# Fitting a nanobody to a rhodanese-like domain

How does a binder cover greasy side chains without stranding the polar groups beside them? This site, on a rhodanese-like domain-containing protein from Ruoffia, mixes isoleucines and leucines with carboxylates, amides and exposed backbone. Burying hydrocarbon generally pays, but a polar group stripped of water needs a new partner.

The target sequence: MHKNIDITSFYQKANSESLIILDVRDTDEYEMGHVPNAINIPLDSLPKHTLALNEDETYYIICKTGKRAEKACHFLSEHGFKAICVEDGTQNWPGQLEHSNDFTVLL

The starting nanobody: EVQLVESGGGLVQTGDSLRLSCAASGSIFGIIAMAWFRQAPGKQRELVARVFVTGNTYYADFAKVRFTISRDTAKQTVYLQMSSLRPEDTAVYYCAVFTTPPDYWGQGTQVTVSS

Predicted complex (target, then binder):
């Protein structure tokens, strides 16, 4: 069973700490607005990117409504990663969202 | 086609320092993370250090004190500063850039640490 955090508690924690936030929505959804400092790893691609993840780190997993995040947390927990599922998702994020890809991503 | 090119390897003595560089030949989009891996003869490839596009870093236990991953976004370059090198650090060091579509890997640079 994976751990959960409600969106209000997550918002407060994200403003007070440096969290690793994985946004498991599709890239077009992410580009149109995402939680500040979130990294996009679409749910369907997640198994291909576990080399970038480490068992000693805690990942906060967010999507639009929480459904995809729960699936991602299940996958990550089964593979030994520490994942916390953000309930309610970006649609209930109380702050401003970032918009990406007005910049060239430099190495 | 974008290529990653590592440099800075070589033969050094125990206790020496080296800085490895990894340069991309063009722009890479959708970056999740940049990393250094290493592979010694007869061993599996292992993570040395990783930096997420957001700046968050992670180090393998053997690297935590002695190695630093960094990047220079203006130069499109990722670095691995290695200090207090030991013979056990002898390996081919690979640069990797993980993206949403393809991952990119360099050809590797040899680091050899003699007694």
């Amino acid at each position: 069973m994976h751990k959960n955090i409600d969106i209000t508690s997550f918002y407060q924690k994200a403003n007070s700490e440096s969290l690793i936030i994985l946004d498991v929505r599709d890239t077009d959804e992410y580009e149109m607005g995402h939680v500040p400092n979130a990294i996009n790893i679409p749910l369907d691609s997640l198994p291909k990117h576990t080399l970038a993840l480490n068992e000693d780190e805690t990942y906060y997993i967010i999507c639009k409504t929480g459904k995809r995040a729960e699936k991602a947390c299940h996958f990550l927990s089964e593979h030994g990663f520490k994942a916390i599922c953000v309930e309610d998702g970006t649609q209930n994020w109380p702050g401003q969202l970032e918009h990406s890809n007005d910049f060239t991503v430099l190495l | 086609e974008v290529q990653l090119v590592e440099s800075g390897g070589g033969l050094v003595q125990t206790g020496d320092s080296l800085r490895l560089s990894c340069a991309a030949s063009g722009s890479i989009f959708g970056i999740i993370a940049m990393a250094w891996f290493r592979q010694a003869p007869g061993k599996q490839r292992e993570l040395v250090a990783r930096v997420f596009v957001t700046g968050n870093t992670y180090y393998a236990d053997f690297a935590k004190v002695r190695f630093t991953i960094s990047r220079d976004t203006a130069k499109q370059t990722v670095y691995l500063q290695m200090s207090s090198l030991r013979p056990e650090d002898t390996a081919v060091y690979y640069c990797a850039v993980f993206t949403t579509p393809p991952d990119y890997w360099g050809q590797g640079t040899q680091v050899t640490v003699s007694s």

Numbering runs sequentially along each chain, without an antibody scheme. Every structure and verdict here comes from computation, not from measurement. Each mutant is compared with the parent sequence, the best design up to that point.

## p.Gly30Gln + p.Phe52Tyr + p.Phe98Ile

How does this trio look for binding? Poor: predicted binding deteriorates sharply, and no reliable pose emerges. In the parent sequence, CDR2's Phe52 nestles among target Ile20, Ile39, Leu53 and Tyr59, CDR3's Phe98 covers target Leu51 and Ala52, and CDR1's Gly30 has no steady partner. Disturbing both hydrophobic contacts may explain the loss.

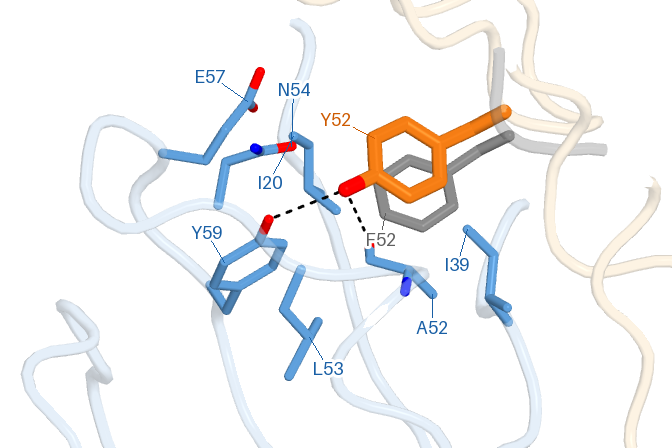
Position 52 in p.Phe52Tyr, with the old side chain gray, the new one orange, and target residues including Ile20, Ile39 and Tyr59 blue. The close-ups each come from a single predicted structure, whose polar contacts are dashed; a bond that most other predictions lack is treated as absent in the text.

## p.Phe52Tyr + p.Phe98Tyr

Can you say whether two added hydroxyls raise binding? They don't; the prediction falls steeply. Binder Tyr52 hydrogen-bonds to target Tyr59 and the Ala52 backbone but loses Leu53, while binder Tyr98 loses target Leu51. Binder Arg50 also releases target Ala52. The new bonds apparently cannot repay the disrupted fit.

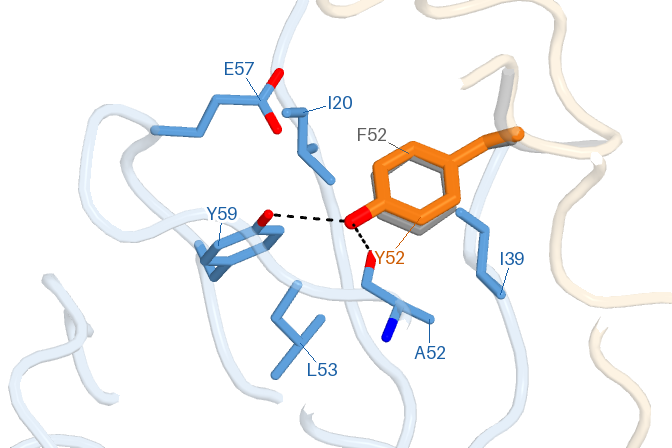
The p.Phe52Tyr change beside target Ile20, Ala52, Leu53 and Tyr59.

## p.Phe52Leu + p.Thr54Leu

Is this mutant predicted to bind more strongly? No, it appears far weaker, with no dependable placement. Leucine keeps binder position 52 greasy but lacks a flat ring, and it enlarges CDR2's Thr54, which lay against target Asn37 and Ile39. Either shape could be the misfit.

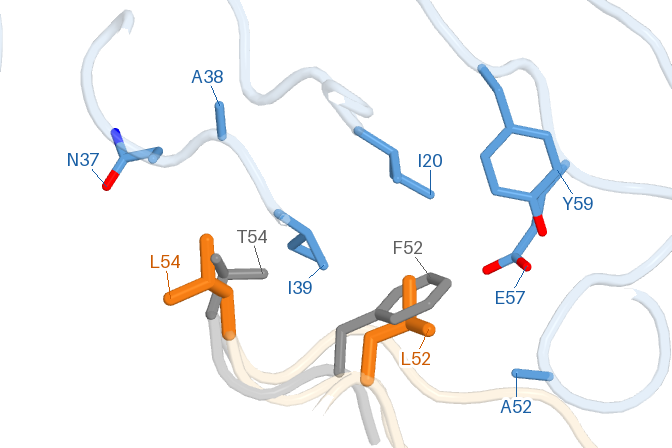
Both p.Phe52Leu and p.Thr54Leu, near target Ile20, Asn37 and Ile39.

## p.Ile31Asp + p.Phe98Leu

Does this pair reduce affinity? Yes, predicted affinity drops greatly, and the pose becomes uncertain. CDR1's Ile31 only grazed target Val105 and Leu106, unlikely partners for a carboxylate. Leucine may also cover target Leu51 and Ala52 less well than the binder's ring did.

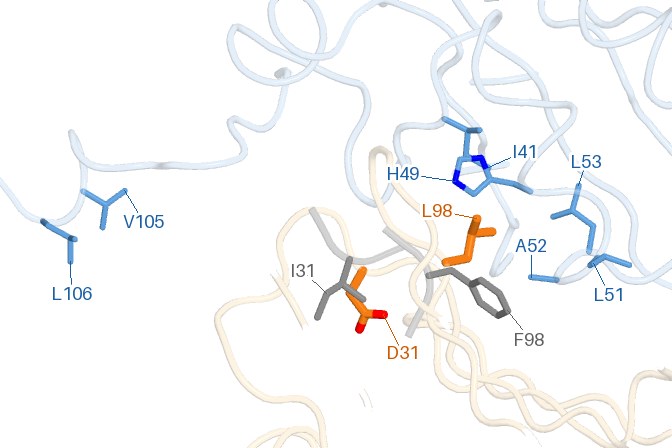
The changes p.Phe98Leu and p.Ile31Asp, with target Leu51, Ala52, Val105 and Leu106.

## p.Gly30Asn + p.Thr100Val + p.Pro101Ala

How do these changes look for binding? Promising: modelled binding improves, and this mutant becomes the parent sequence. CDR3's Val100 keeps threonine's contact with target Pro42 and adds a backbone hydrogen bond to His49. Binder Asn30 brushes target Thr27, Glu31 and Thr104, while binder position 101 still lacks a steady partner. The loops may sit better, but no single change can claim the gain.

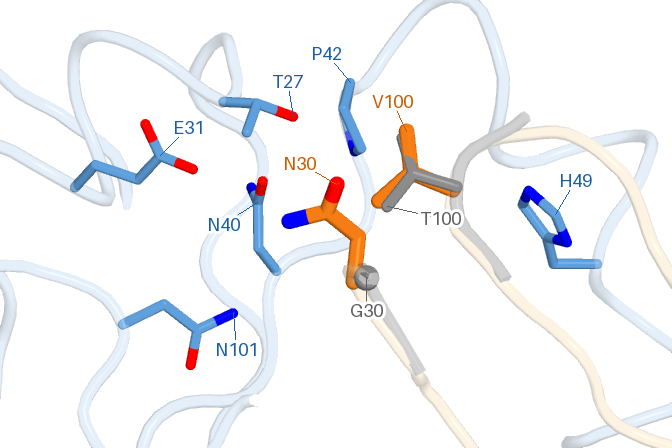
Both p.Thr100Val and p.Gly30Asn, near target Thr27, Glu31, Pro42 and His49.

## p.Asn30Ser + p.Phe98Met

Would you say this pair raises binding? It doesn't; predicted binding collapses, leaving no trustworthy pose. Binder Asn30 touched the target only lightly, so suspicion falls on flexible methionine replacing the rigid ring over target Leu51 and Ala52, though that change is not tested alone.

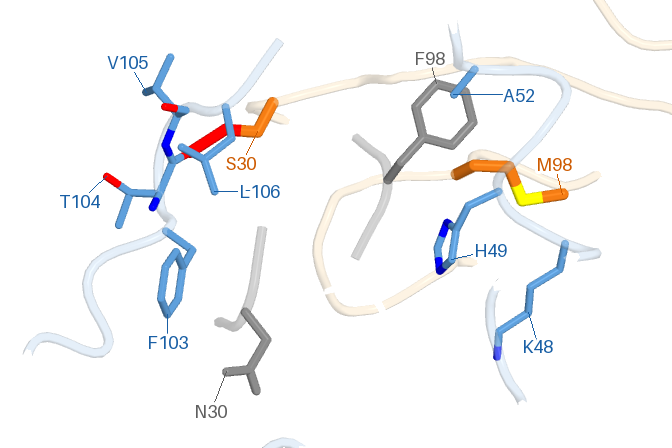
The changes p.Phe98Met and p.Asn30Ser, with target His49, Ala52 and Thr104.

## p.Phe29Gln + p.Val53Met

Is this mutant expected to hold the target more tightly? No, it appears much weaker. CDR1's Phe29 skimmed target Thr104, and CDR2's Val53 skimmed target Ile39 and Phe103; neither replacement keeps a steady contact. Binder Phe52 also loses target Leu53, and binder Arg50 loosens from target Ala52, suggesting that CDR2 shifts.

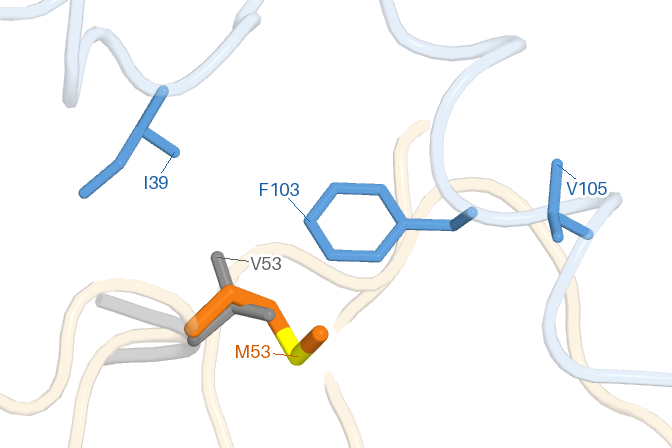
The p.Val53Met change beside target Ile39, Phe103 and Val105.

## p.Val100Thr

Does restoring threonine reduce affinity? No, computed affinity seems steady, and the parent sequence stays. Binder Thr100 meets target Asn40 and Pro42 but lacks the backbone bond to His49. These similarly shaped side chains seem interchangeable here, so valine alone hardly explains the earlier gain.

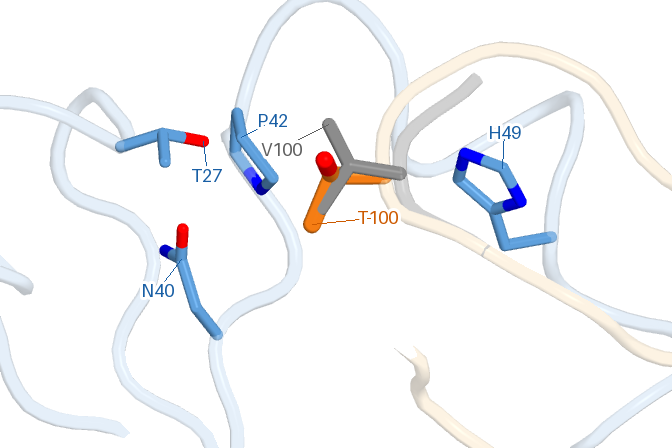
The p.Val100Thr change near target Asn40, Pro42 and His49.

## p.Ile28Leu + p.Tyr58Gly + p.Thr99Gln

How does this combination look for binding? Poor: the prediction worsens greatly. CDR2's Tyr58 lay along target Asn54, Asp56 and Glu57, hydrogen-bonding to Asp56; glycine merely grazes Glu57. Binder Leu28 firms up a faint contact with target Leu107, and binder Gln99 keeps threonine's backbone bond to target His49. The missing ring is a likely cause, perhaps compounded by binder Asp61 approaching the like-charged target Asp56.

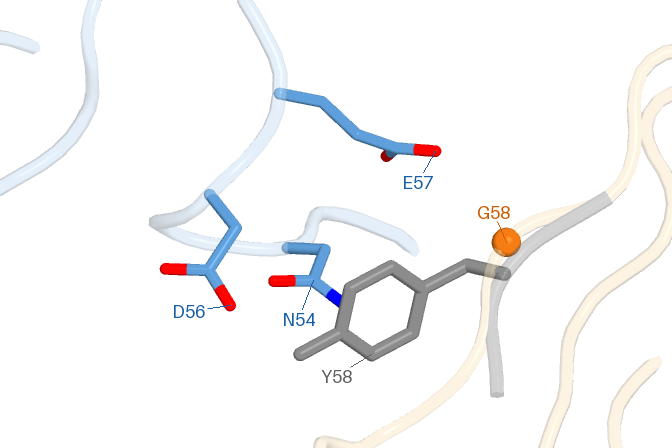
The p.Tyr58Gly change beside target Asn54, Asp56 and Glu57.

## p.Phe52Lys + p.Val53Phe

Can you say whether this pair raises binding? It doesn't; it lowers modelled binding severely, and no credible pose remains. Lysine brings charge to the greasy patch around target Ile20 and Ile39, where burial would be costly. The neighbouring binder phenylalanine may crowd a spot that valine only just reached.

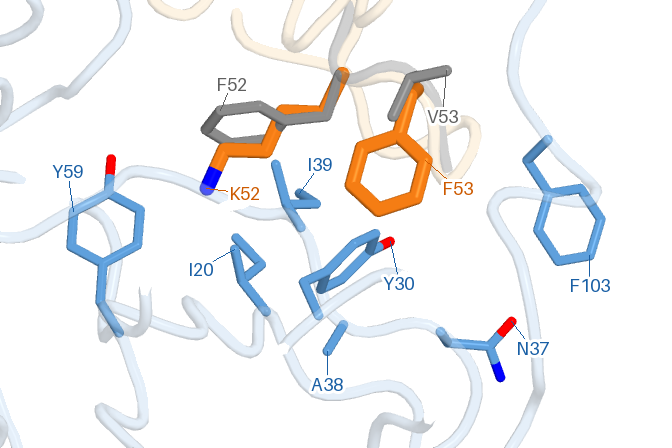
Both p.Phe52Lys and p.Val53Phe, laid onto the parent sequence's pose near target Ile20, Ile39 and Phe103.

## p.Tyr58Asp

Is the aspartate mutant predicted to bind more strongly? No, it appears far weaker and cannot be placed reliably. This lone change removes the binder's ring and hydroxyl and puts negative charge beside target Asp56 and Glu57. Lost packing and repulsion probably both contribute.

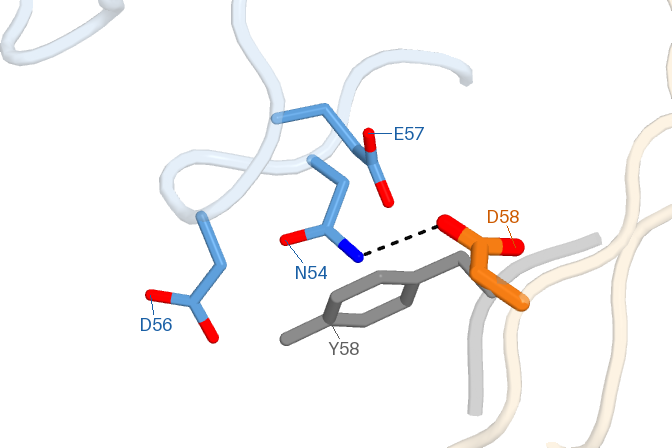
The p.Tyr58Asp change with target Asn54, Asp56 and Glu57.

## p.Asn56Gln

Does a longer amide reduce affinity? No, predicted affinity increases, giving a new parent sequence. CDR2's Gln56 keeps asparagine's contact with target Ile20 and adds a hydrogen bond to the Leu19 backbone, plausibly thanks to its extra methylene. Framework Gln76 also gains a backbone bond with target Leu107.

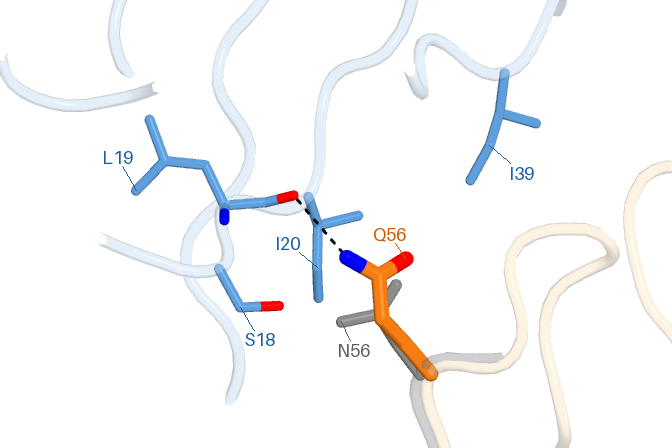
The p.Asn56Gln change beside target Ser18, Leu19 and Ile20.

## p.Asp103Tyr

How does tyrosine here look for binding? Poor: computed binding deteriorates badly. CDR3's Asp103 hardly reached target Lys48 and His49, whereas tyrosine rests against both and hydrogen-bonds to their backbone. These richer contacts don't explain the loss; perhaps the carboxylate helps through attraction to the lysine or by shaping CDR3.

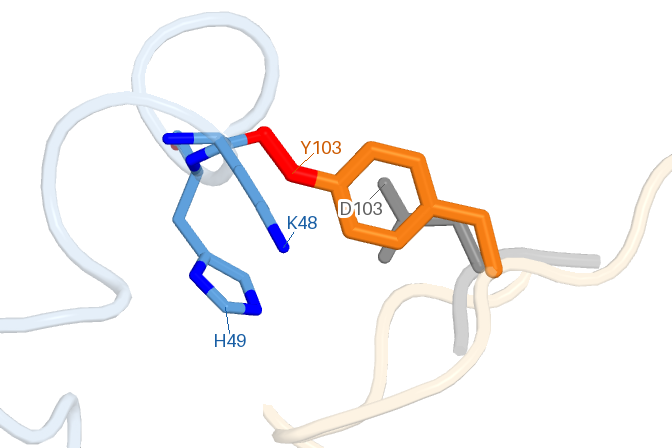
The p.Asp103Tyr change near target Lys48 and His49.

## p.Phe29Lys + p.Pro102Gly

Would you say these changes raise binding? They do in the prediction, and both enter the parent sequence. Yet binder Lys29 gives up phenylalanine's contact with target Thr104, CDR3 position 102 has no steady partner before or after, and binder Gln76 loses its backbone bond. The contacts offer no explanation. Lysine may suit solvent better, or glycine may relax CDR3.

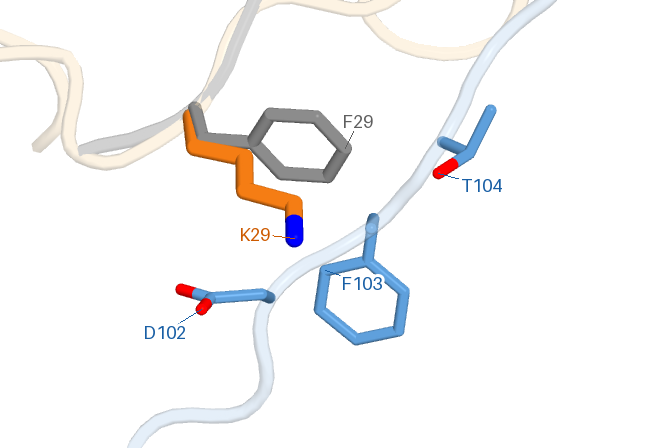
The p.Phe29Lys change beside target Asp102, Phe103 and Thr104.

## p.Phe52Ile + p.Gln56Asn + p.Thr57His

Is this CDR2 mutant predicted to bind more strongly? No, it appears much weaker. Binder Ile52 reaches target Ile20 and Ile39 but not Leu53 or Tyr59. Binder Asn56 forfeits the bond to target Leu19, and His57 loses threonine's light touch on target Glu57. Binder Arg50's salt bridge to that glutamate also breaks, so several losses probably add up.

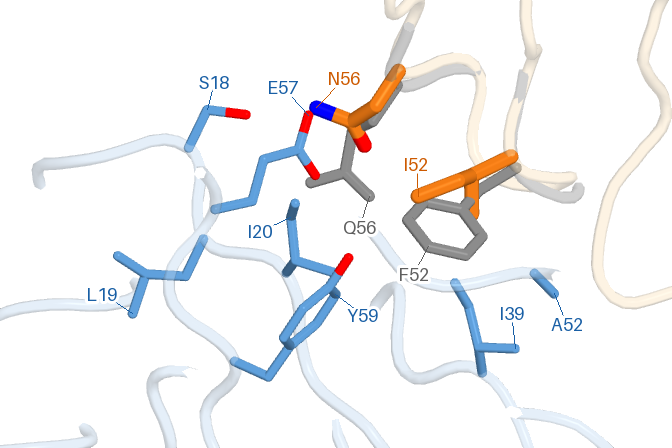
Both p.Phe52Ile and p.Gln56Asn, with target Leu19, Ile20, Ile39 and Tyr59.

## p.Asn30Val + p.Arg50Tyr + p.Val53Thr

Does this trio reduce affinity? Yes, expected affinity plunges, with no convincing pose. CDR2's Arg50 hydrogen-bonded to target Asn54 and paired with Glu57, a salt bridge that tyrosine cannot supply. Binder Thr53 also puts a hydroxyl where valine met target Ile39, while binder Asn30 was peripheral. The lost charge is a plausible culprit.

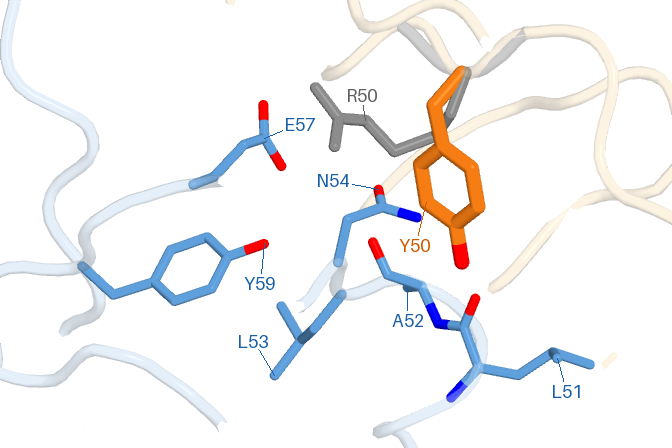
The p.Arg50Tyr change, laid onto the parent sequence's pose near target Asn54 and Glu57.

## p.Ala33Met

How does a larger CDR1 residue look for binding? Poor: modelled binding falls a long way. Methionine presses against target Ala52, which alanine only brushed. However, binder Arg50 loses target Asn54, binder Phe52 loses target Leu53, and binder Val53 loses target Ile39. The added bulk seems to wedge CDR2 away.

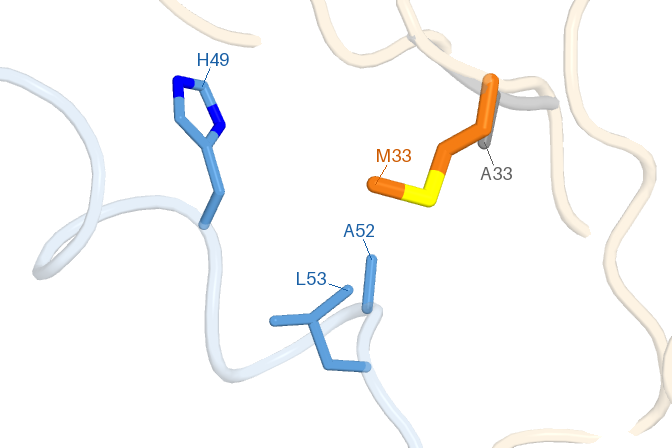
The p.Ala33Met change beside target His49, Ala52 and Leu53.

## p.Thr99His + p.Asp103Tyr

Can you say whether this CDR3 pair raises binding? It doesn't; predicted binding declines. Binder His99 turns a light touch on target His49 into a backbone bond, Tyr103 engages target Lys48, His49 and Leu51, and binder Lys29 pairs with target Glu31. But binder Arg50 and Val53 lose target Asn54 and Ile39 respectively, which may outweigh those gains.

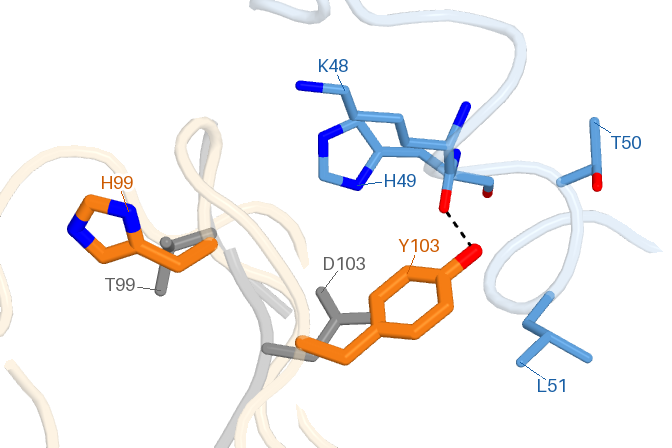
Both p.Asp103Tyr and p.Thr99His, near target Lys48, His49 and Leu51.

## p.Asn30Gly + p.Thr99Val

Is this mutant predicted to bind more strongly? No, it appears comparable and is not kept. Binder Gly30 drops faint contacts with target Thr27 and Glu31, while binder Val99 bonds through its backbone to target His49. Since backbone bonding needs no particular side chain and the lost contacts were marginal, both positions may be tolerant.

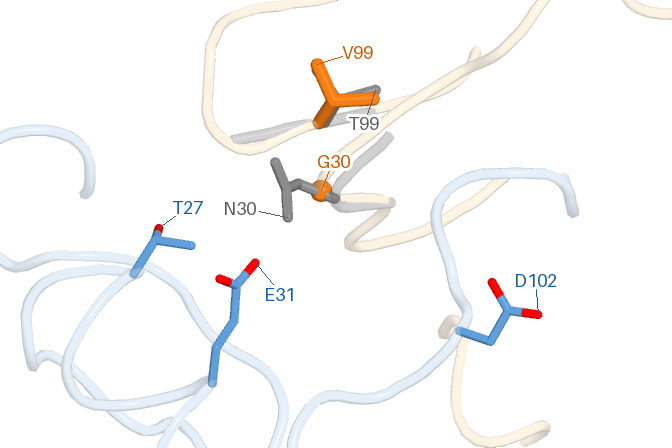
The changes p.Asn30Gly and p.Thr99Val, with target Thr27, Glu31 and Asp102.

## What this target wants

The best design carries p.Phe29Lys + p.Gly30Asn + p.Asn56Gln + p.Thr100Val + p.Pro101Ala + p.Pro102Gly. It is predicted to bind far better than the starting nanobody, with a confidently modelled interface.

Its sequence: EVQLVESGGGLVQTGDSLRLSCAASGSIKNIIAMAWFRQAPGKQRELVARVFVTGQTYYADFAKVRFTISRDTAKQTVYLQMSSLRPEDTAVYYCAVFTVAGDYWGQGTQVTVSS

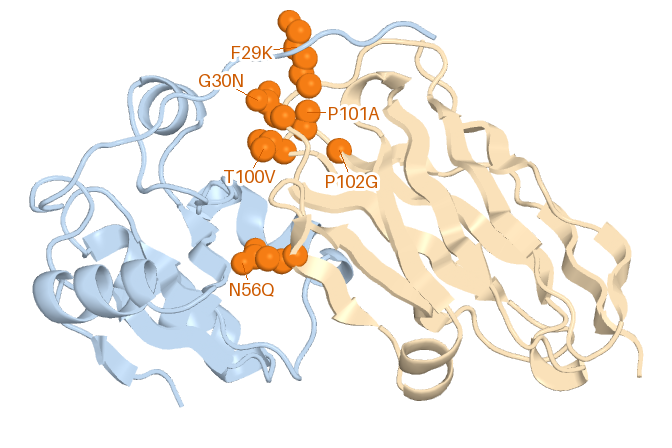
The final complex, with the target pale blue, the binder pale orange, and side chains that differ from the start as orange spheres.

The predictions favor phenylalanine at binder positions 52 and 98, covering the target's Ile20/Ile39 and Leu51/Ala52 patches. Every mutant replacing either fares far worse, although all carry other changes too. Binder Ile32, Val53 and Thr54 complete the cover around target Ile39.

At the polar rim, they favor binder Arg50 opposite target Glu57, Tyr58 donating a hydrogen bond to target Asp56, and Gln56 reaching the target's Leu19 backbone. Beside target Pro42, binder position 100 accepts valine or threonine.

They disfavor negative charge at binder position 58, bulk at 33 and tyrosine in place of Asp103. Above all, they favor preserving the fit of CDR2, whose disruption tends to outweigh new contacts elsewhere.